Tuning a minibinder against a Chryseobacterium peptidase-domain protein

The target is a peptidase S24/S26A/S26B/S26C domain-containing protein from the Chryseobacterium group, possibly one domain of it: MEKIKEPLANMQMLPLLSDGRRFYVQLHDSIANGFPSPADDFEGRKISLDERYLAKPESTFVGRASGMSNAPYILPGDFLIIRTDLQPGPNELAVFYVPGDGFTAKIFDAEFKCLRPLNPSFPVLPLADFDYTETRGVIRAIFREIDNLLTMDYAELMTDRK

The starting binder has 69 residues: MDIMNIFKLAQTDPEKAKQELEELEREGLLSPEMVKKAVDEIFKTKDAEAQQPIMEEAVEEVFRRKRER

The predicted pose of the binder on its target:
């Protein structure tokens, strides 16, 4: 089966900056019994994407994806939330620095010692083929703008190209 | 300080980032030429995307020099 080739580098690593502002939705807690509790009136129940995904800004970078090796799960233009303080477990999606190429998002396959793309049309990359790679964090979330999704041609993004 | 975190620091405190780059130079992890390039870039722009090529070059040099030690 022929595999699609593209540059190994498929993302940028952008620093996360914080000015201390938070955005959140306040929930009424204790809905199960119909009454809010006094503890929930202050800080009990909030949904904040910042708190969920950006709680450690000093250890967080935002990736900007390019290329197709992780399509359709990661598409060009997607933003990735990357925790640089974490090491990937087996079969987790992570960022690797590949000397001479740059940053790449891949599945770390410890059993077979390779980097695996999420798109099976692209080659698996044996770690033995590299002088050295360095893990640069674990991908915790993907943010995609809807306009980007609505304008993409998934057939062109996912198919064998001439 | 890790080289990627130096470029993050540069976004808010470029003078301190310069000091950290100079420390990597003193440790033998960056050449004087690489430090000059990086310092010029962090004072030229705050655009993190524009800084990517210089940051990647610095990452590669630190990485290569660590393996030589």
């Amino acid at each position: 089966m022929e595999k699609i080739k593209e540059p190994l580098a498929n993302m940028q690593m952008l620093p996360l900056l914080s000015d201390g502002r938070r955005f959140y939705v306040q929930l009424h807690d204790s809905i199960a019994n119909g009454f809010p509790s006094p503890a929930d009136d202050f800080e009990g129940r909030k949904i904040s994407l910042d708190e969920r995904y950006l709680a450690k800004p000093e250890s967080t970078f935002v990736g900007r994806a390019s290329g197709m090796s992780n399509a359709p799960y990661i598409l060009p233009g997607d933003f990735l939330i990357i925790r640089t303080d974490l090491q990937p477990g087996p079969n987790e999606l992570a960022v690797f620095y590949v000397p001479g190429d740059g940053f790449t998002a891949k599945i770390f396959d410890a059993e077979f010692k390779c980097l695996r793309p999420l798109n099976p049309s692209f080659p698996v990359l044996p770690l033995a083929d590299f002088d050295y790679t360095e893990t640069r964090g674990v991908i915790r979330a993907i943010f995609r703008e809807i306009d980007n999704l609505l304008t993409m041609d998934y057939a062109e993004l996912m198919t064998d190209r001439k | 300080m890790d080289i990627m975190n130096i470029f993050k620091l540069a976004q808010t405190d470029p003078e301190k980032a310069k000091q950290e780059l100079e420390e990597l130079e003193r440790e033998g992890l960056l050449s004087p030429e690489m430090v000059k390039k990086a310092v010029d870039e962090i004072f030229k722009t705050k655009d993190a995307e524009a800084q990517q090529p210089i940051m990647e070059e610095a990452v590669e040099e630190v990485f290569r020099r660590k393996r030589e030690r």

The site spans several target strands and loops. The binder's first helix lies against target Met13, Pro15 and Phe61, while its fourth runs from target Leu14 and Arg64 across Phe103 to Tyr97 and Pro99.

All structures and binding outcomes here are computed predictions, not measurements. Each step is compared with the reference, the best design so far.

1. Is F63Y predicted to improve on the starting design? Result: No, a step backward. Binder Phe63, in the fourth helix, rests against target Pro99, Tyr132 and Glu134. The added hydroxyl may suit that spot poorly, but the variant cannot be placed reliably enough to tell.

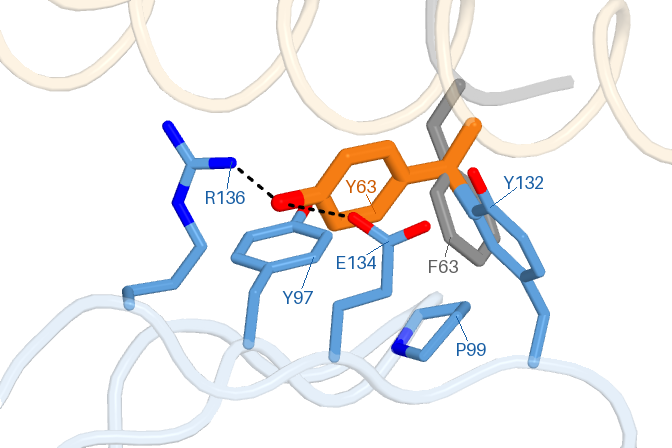
F63Y near target Pro99, Tyr132 and Glu134, with the old side chain gray, the new one orange and target residues blue. Dashes in these pictures mark polar contacts in a single prediction; some don't hold up in repeat predictions, and the text doesn't count them.

2. Does E56L/E60D strengthen, weaken or preserve binding? Result: It roughly preserves predicted binding, and the reference stays. In the fourth helix, binder Glu56 touches target Phe103, while binder Glu60 hydrogen-bonds to target Tyr97 and the Gly100 backbone. The new contacts are uncertain, and the changes could be neutral or could cancel.

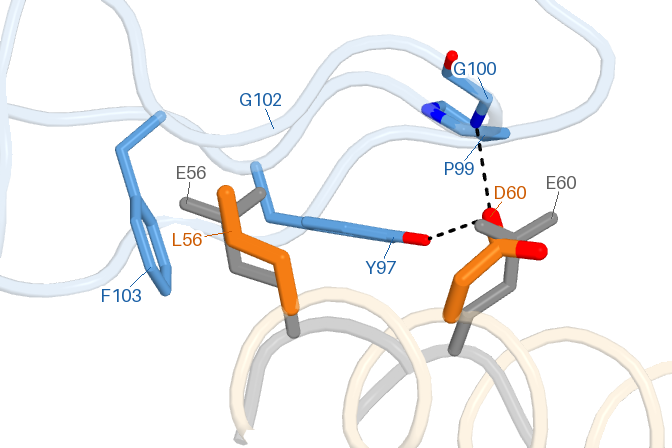
E56L/E60D near target Tyr97, Gly100 and Phe103.

3. How does D2I compare with the reference? Result: It probably underperforms. Asp2, in the binder's opening loop, forms a salt bridge with target Arg136. Isoleucine cannot pair charges, a plausible cost, though no dependable structure confirms it.

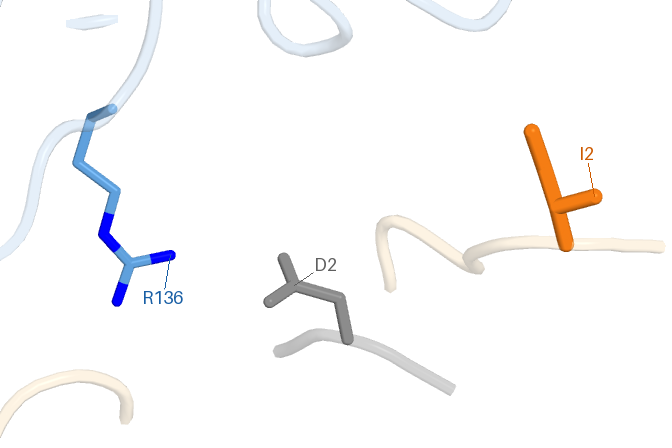
D2I beside target Arg136, with the variant laid onto the earlier design's pose.

4. What does K8T do to complex formation? Result: It is predicted to be disfavoured. From the first helix, binder Lys8 lies against target Pro15 and Phe61 and hydrogen-bonds to the backbone of target Pro57, Glu58 and Thr60. Threonine's placement is unresolved, but it is probably too short to do the same.

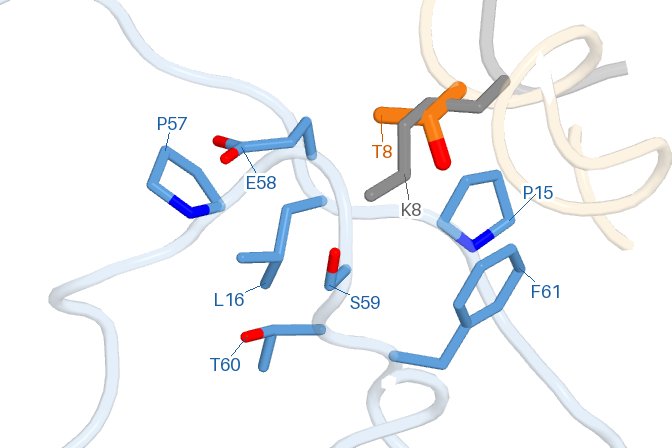
K8T near target Pro15, Pro57, Glu58, Thr60 and Phe61.

5. Is Q52S expected to be an improvement? Result: No, a setback. Binder Gln52, in the fourth helix, lies along target Gln12, Met13 and Leu14 and hydrogen-bonds to the Met13 backbone. Serine is also polar but may not reach that strand; its contacts remain uncertain.

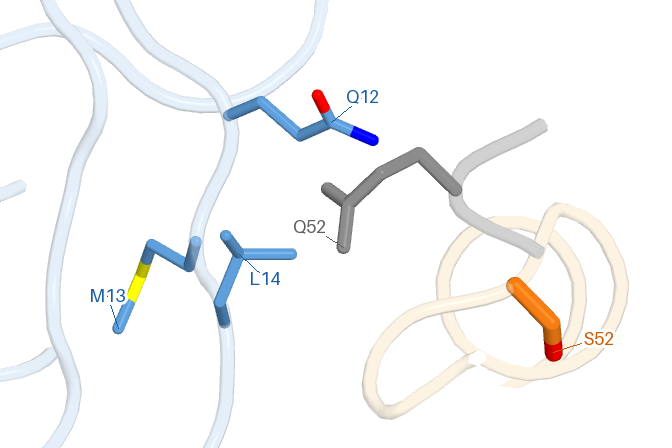
Q52S beside target Gln12, Met13 and Leu14.

6. What is your estimate for binding with V59F/E60N? Result: Predicted binding is about the same, and neither change is kept. Binder Val59 and Glu60 both touch target Tyr97. A larger hydrophobe might offset the lost charge, and asparagine can still hydrogen-bond, but there is no trustworthy pose to check.

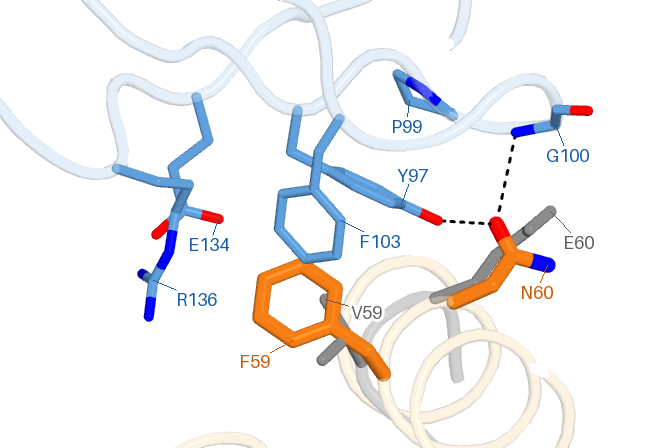
V59F/E60N near target Tyr97, Pro99 and Phe103.

7. How does E60R/R67V fare against the reference? Result: It probably falls short. The pair reverses the binder's charge beside target Tyr97 and Gly100 and shortens binder Arg67, which touches target Tyr132. The variant has no clear placement, and either change could be responsible.

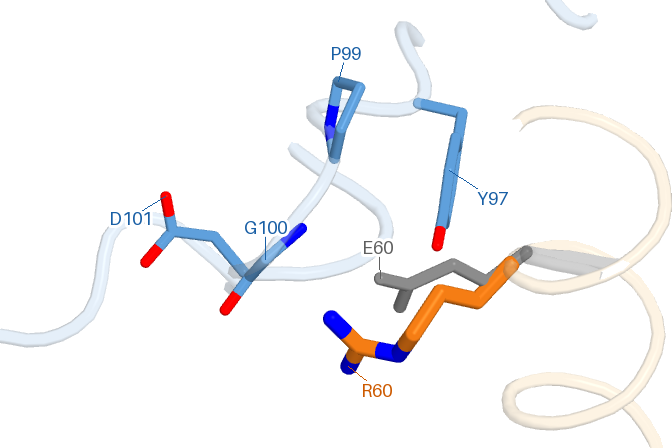
E60R near target Tyr97, Gly100 and Asp101.

8. Does M4T favour or disfavour the complex? Result: It is predicted to disfavour it. Binder Met4, in the first helix, nestles among target Met13, Phe61, Phe103 and Arg136. Small, polar threonine probably underfills this largely hydrophobic patch, although the model does not settle where it sits.

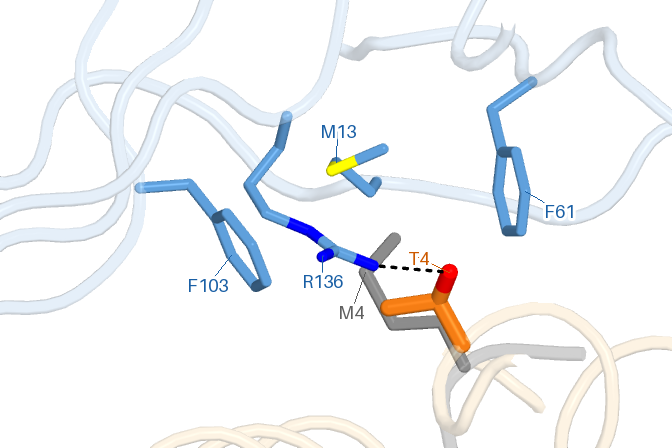
M4T among target Met13, Phe61, Phe103 and Arg136.

9. Is E49K predicted to beat the reference? Result: No, it does worse. Binder Glu49, early in the fourth helix, touches target Leu14 and forms a salt bridge with target Arg64. The new geometry is uncertain, but lysine would presumably turn that attraction into repulsion.

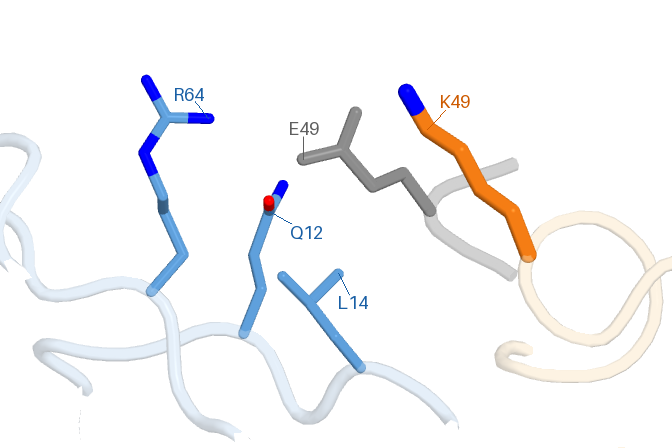
E49K near target Gln12, Leu14 and Arg64.

10. Does V59M/E60D strengthen, weaken or preserve binding? Result: It greatly strengthens predicted binding, and both changes enter the reference. Binder Met59 reaches target Phe103 as well as Tyr97, the only partner valine has. Binder Asp60 keeps the hydrogen bonds to target Tyr97 and the Gly100 backbone with a shorter side chain. Elsewhere, binder Glu56 gains contact with target Tyr97, while binder Phe63 and Arg67 lose target Glu134 and Tyr132, respectively. A flexible methionine spanning two aromatic rings may help, but neither change is tested alone.

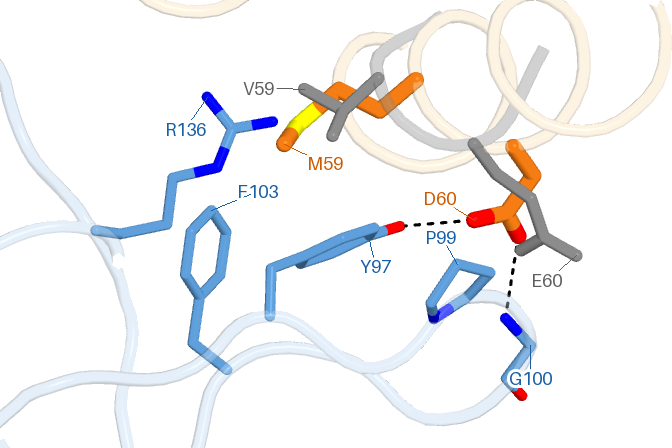
V59M/E60D near target Tyr97, Pro99, Gly100 and Phe103.

11. How does E56N measure up to this reference? Result: It probably underperforms. Binder Asn56 retains a backbone hydrogen bond to target Tyr97 but loses glutamate's packing against target Tyr97 and Phe103. This suggests that the side chain needs enough carbon length to reach the rings.

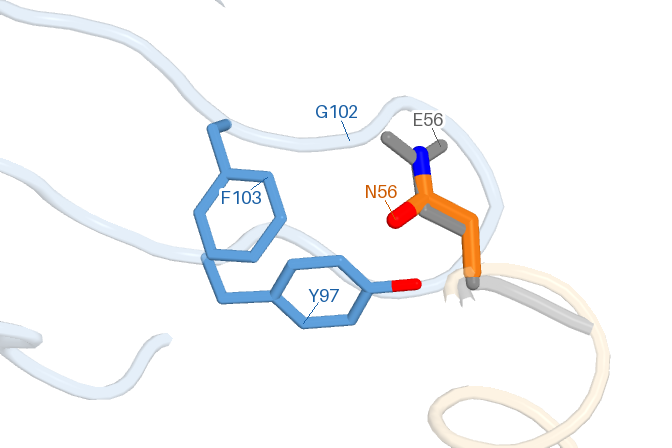
E56N near target Tyr97, Gly102 and Phe103.

12. What does M4T do to complex formation in the current reference? Result: It is predicted to be disfavoured again. Binder Thr4 still touches target Phe61 and hydrogen-bonds to target Arg136, but gives up target Met13 and Phe103. The polar bond apparently does not repay the lost hydrophobic contact.

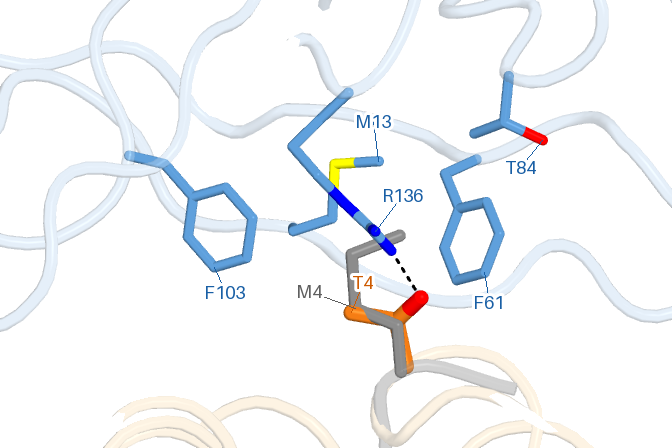
M4T near target Met13, Phe61, Phe103 and Arg136.

13. Is E56L predicted to be an improvement? Result: Yes, and it is carried forward. Binder Leu56 covers target Gly102 as well as Tyr97 and Phe103. Backbone hydrogen bonding to target Tyr97 shifts from binder position 56 to 59 and 60, and binder Asp2 loses its salt bridge. A nonpolar side chain plausibly suits this aromatic surface better than a charged one. Step 2 pairs Leu56 and Asp60 with Val59 for no gain, which suggests that Met59 matters to this combination.

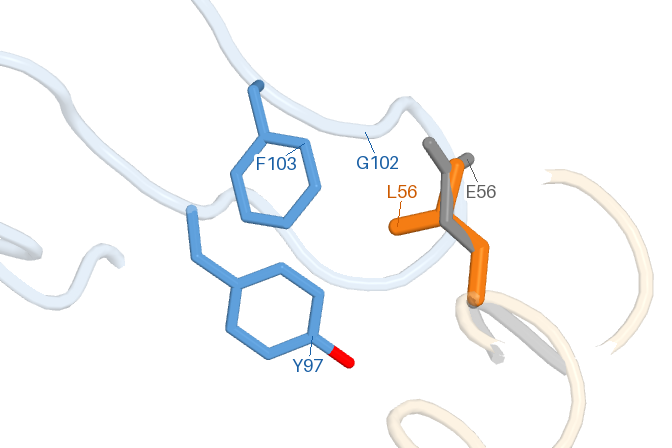
E56L beside target Tyr97, Gly102 and Phe103.

14. What is your estimate for binding with Q52W/M59I? Result: Predicted binding weakens greatly. Binder Trp52 reaches target Phe103 but loses target Leu14 and the hydrogen bond to the Met13 backbone. Binder Ile59 keeps target Phe103 but loses Tyr97. Binder Met4, Met55 and Leu56 also shed contacts, while Phe63 and Arg67 gain some. The bulky ring, the branched isoleucine or both may disturb the helix's fit.

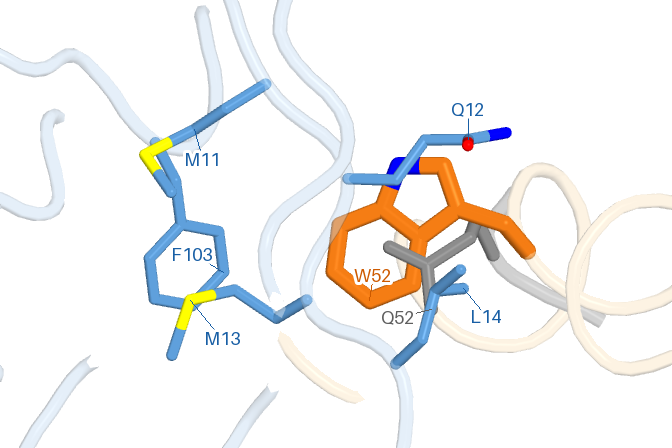
Q52W near target Gln12, Met13, Leu14 and Phe103.

15. How does M55T/F63W compare with the reference? Result: It probably does far worse. Binder Met55, in the fourth helix, rests on target Phe103, whereas threonine finds no lasting partner. The binder adopts a different pose, with Trp63 meeting target Arg116, Pro120 and Val124 instead of Pro99 and Tyr132. Either change might dislodge it.

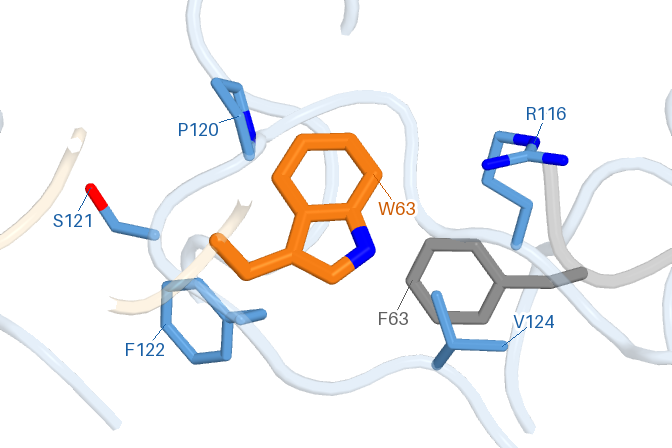
F63W near target Arg116, Pro120 and Val124, with the old binder laid onto the new pose.

16. What does R69Q do to complex formation? Result: It is predicted to leave it about the same, and the change is not kept. Neither residue at the binder's last position engages the target consistently, which probably explains the indifference.

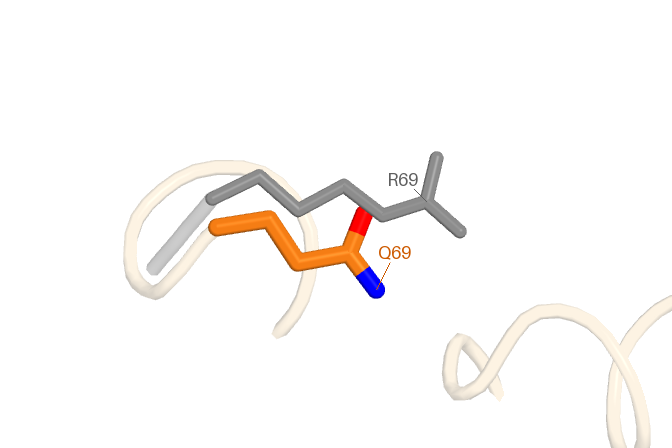
R69Q, with no target residue close enough to draw.

17. Is M4F/D60Y expected to improve on the reference? Result: No, a large step backward. Rigid rings replace binder Met4, in its hydrophobic patch, and binder Asp60, which hydrogen-bonds to target Tyr97 and Gly100. Crowding at either site is plausible, but no reliable arrangement emerges to show it.

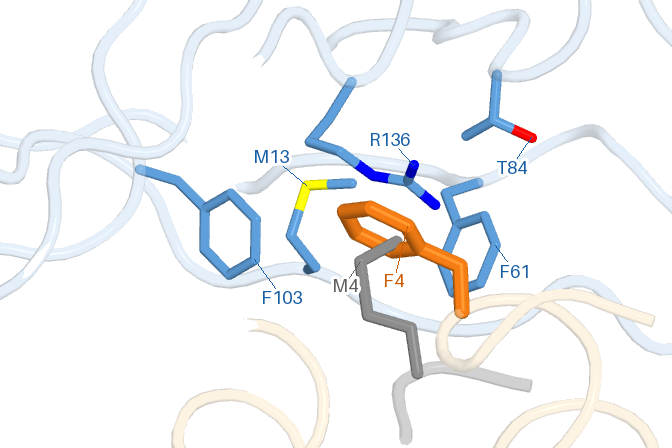
M4F among target Met13, Phe61, Phe103 and Arg136.

18. Does N5F strengthen, weaken or preserve binding? Result: It strengthens predicted binding and joins the reference. Binder Asn5, in the first helix, only grazes target Glu58 and Phe61, whereas phenylalanine settles against Phe61. Binder Asp2 regains its salt bridge with target Arg136, and binder Lys8 adds a hydrogen bond to the target Leu16 backbone. Aromatic contact at an underused position may help seat this helix.

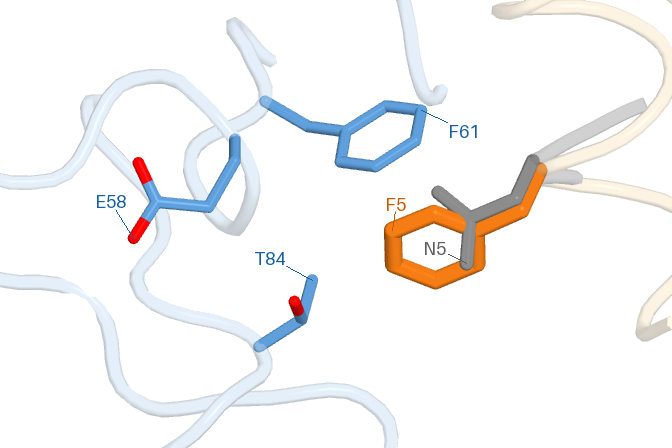
N5F near target Glu58, Phe61 and Thr84.

19. How does D60A fare against the reference? Result: It probably underperforms by a wide margin. Binder Ala60 keeps its backbone hydrogen bond to target Tyr97 but loses the side-chain bonds to target Tyr97 and Gly100, along with the Pro99 contact. Binder Met59 also loses its backbone bond, though binder Lys8 gains contact with target Glu58. As a lone change, this points to the carboxylate as an anchor.

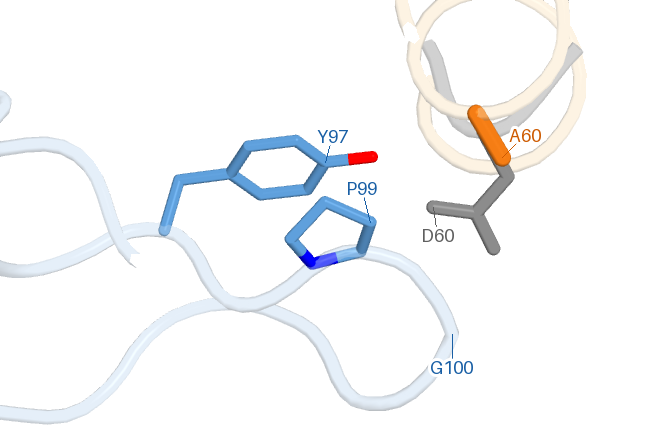
D60A near target Tyr97, Pro99 and Gly100.

The best design carries N5F/E56L/V59M/E60D and is predicted to bind far better than the start, with a confidently modelled interface: MDIMFIFKLAQTDPEKAKQELEELEREGLLSPEMVKKAVDEIFKTKDAEAQQPIMLEAMDEVFRRKRER

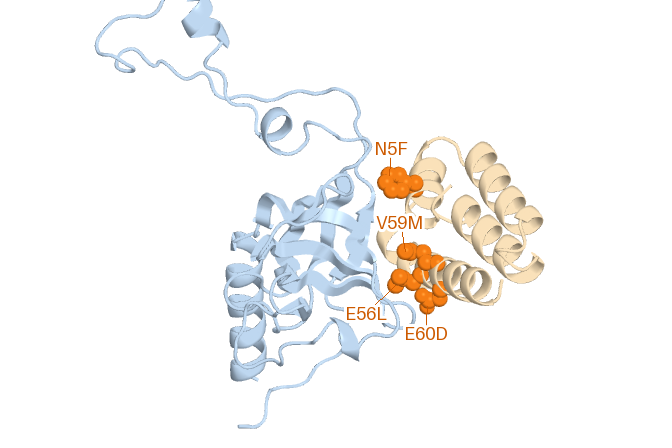
The final complex, with the target pale blue, the binder pale orange and the side chains of N5F/E56L/V59M/E60D as orange spheres.

The predictions favour a binder that covers target Tyr97 and Phe103 with the nonpolar side chains of Met55, Leu56 and Met59. Beside them, binder position 60 needs a hydrogen-bond acceptor, aspartate in the best design, for target Tyr97 and the Gly100 backbone. Binder Phe63 extends the contact to target Pro99 and Tyr132.

On the first helix, they favour flexible Met4 in the hydrophobic patch, aromatic Phe5 against target Phe61, and long Lys8 reaching the target backbone. Binder Gln52 supplies a hydrogen bond to the target Met13 backbone, and acidic binder residues at 2 and 49 pair with target Arg136 and Arg64.

The predictions argue against short side chains at binder positions 4, 8, 52 and 56, alanine at 60, tyrosine at 63, and losing the acid at 2 or reversing it at 49. Larger rings at 4, 52, 60 and 63 also merit caution, although the steep predicted losses there come from paired changes.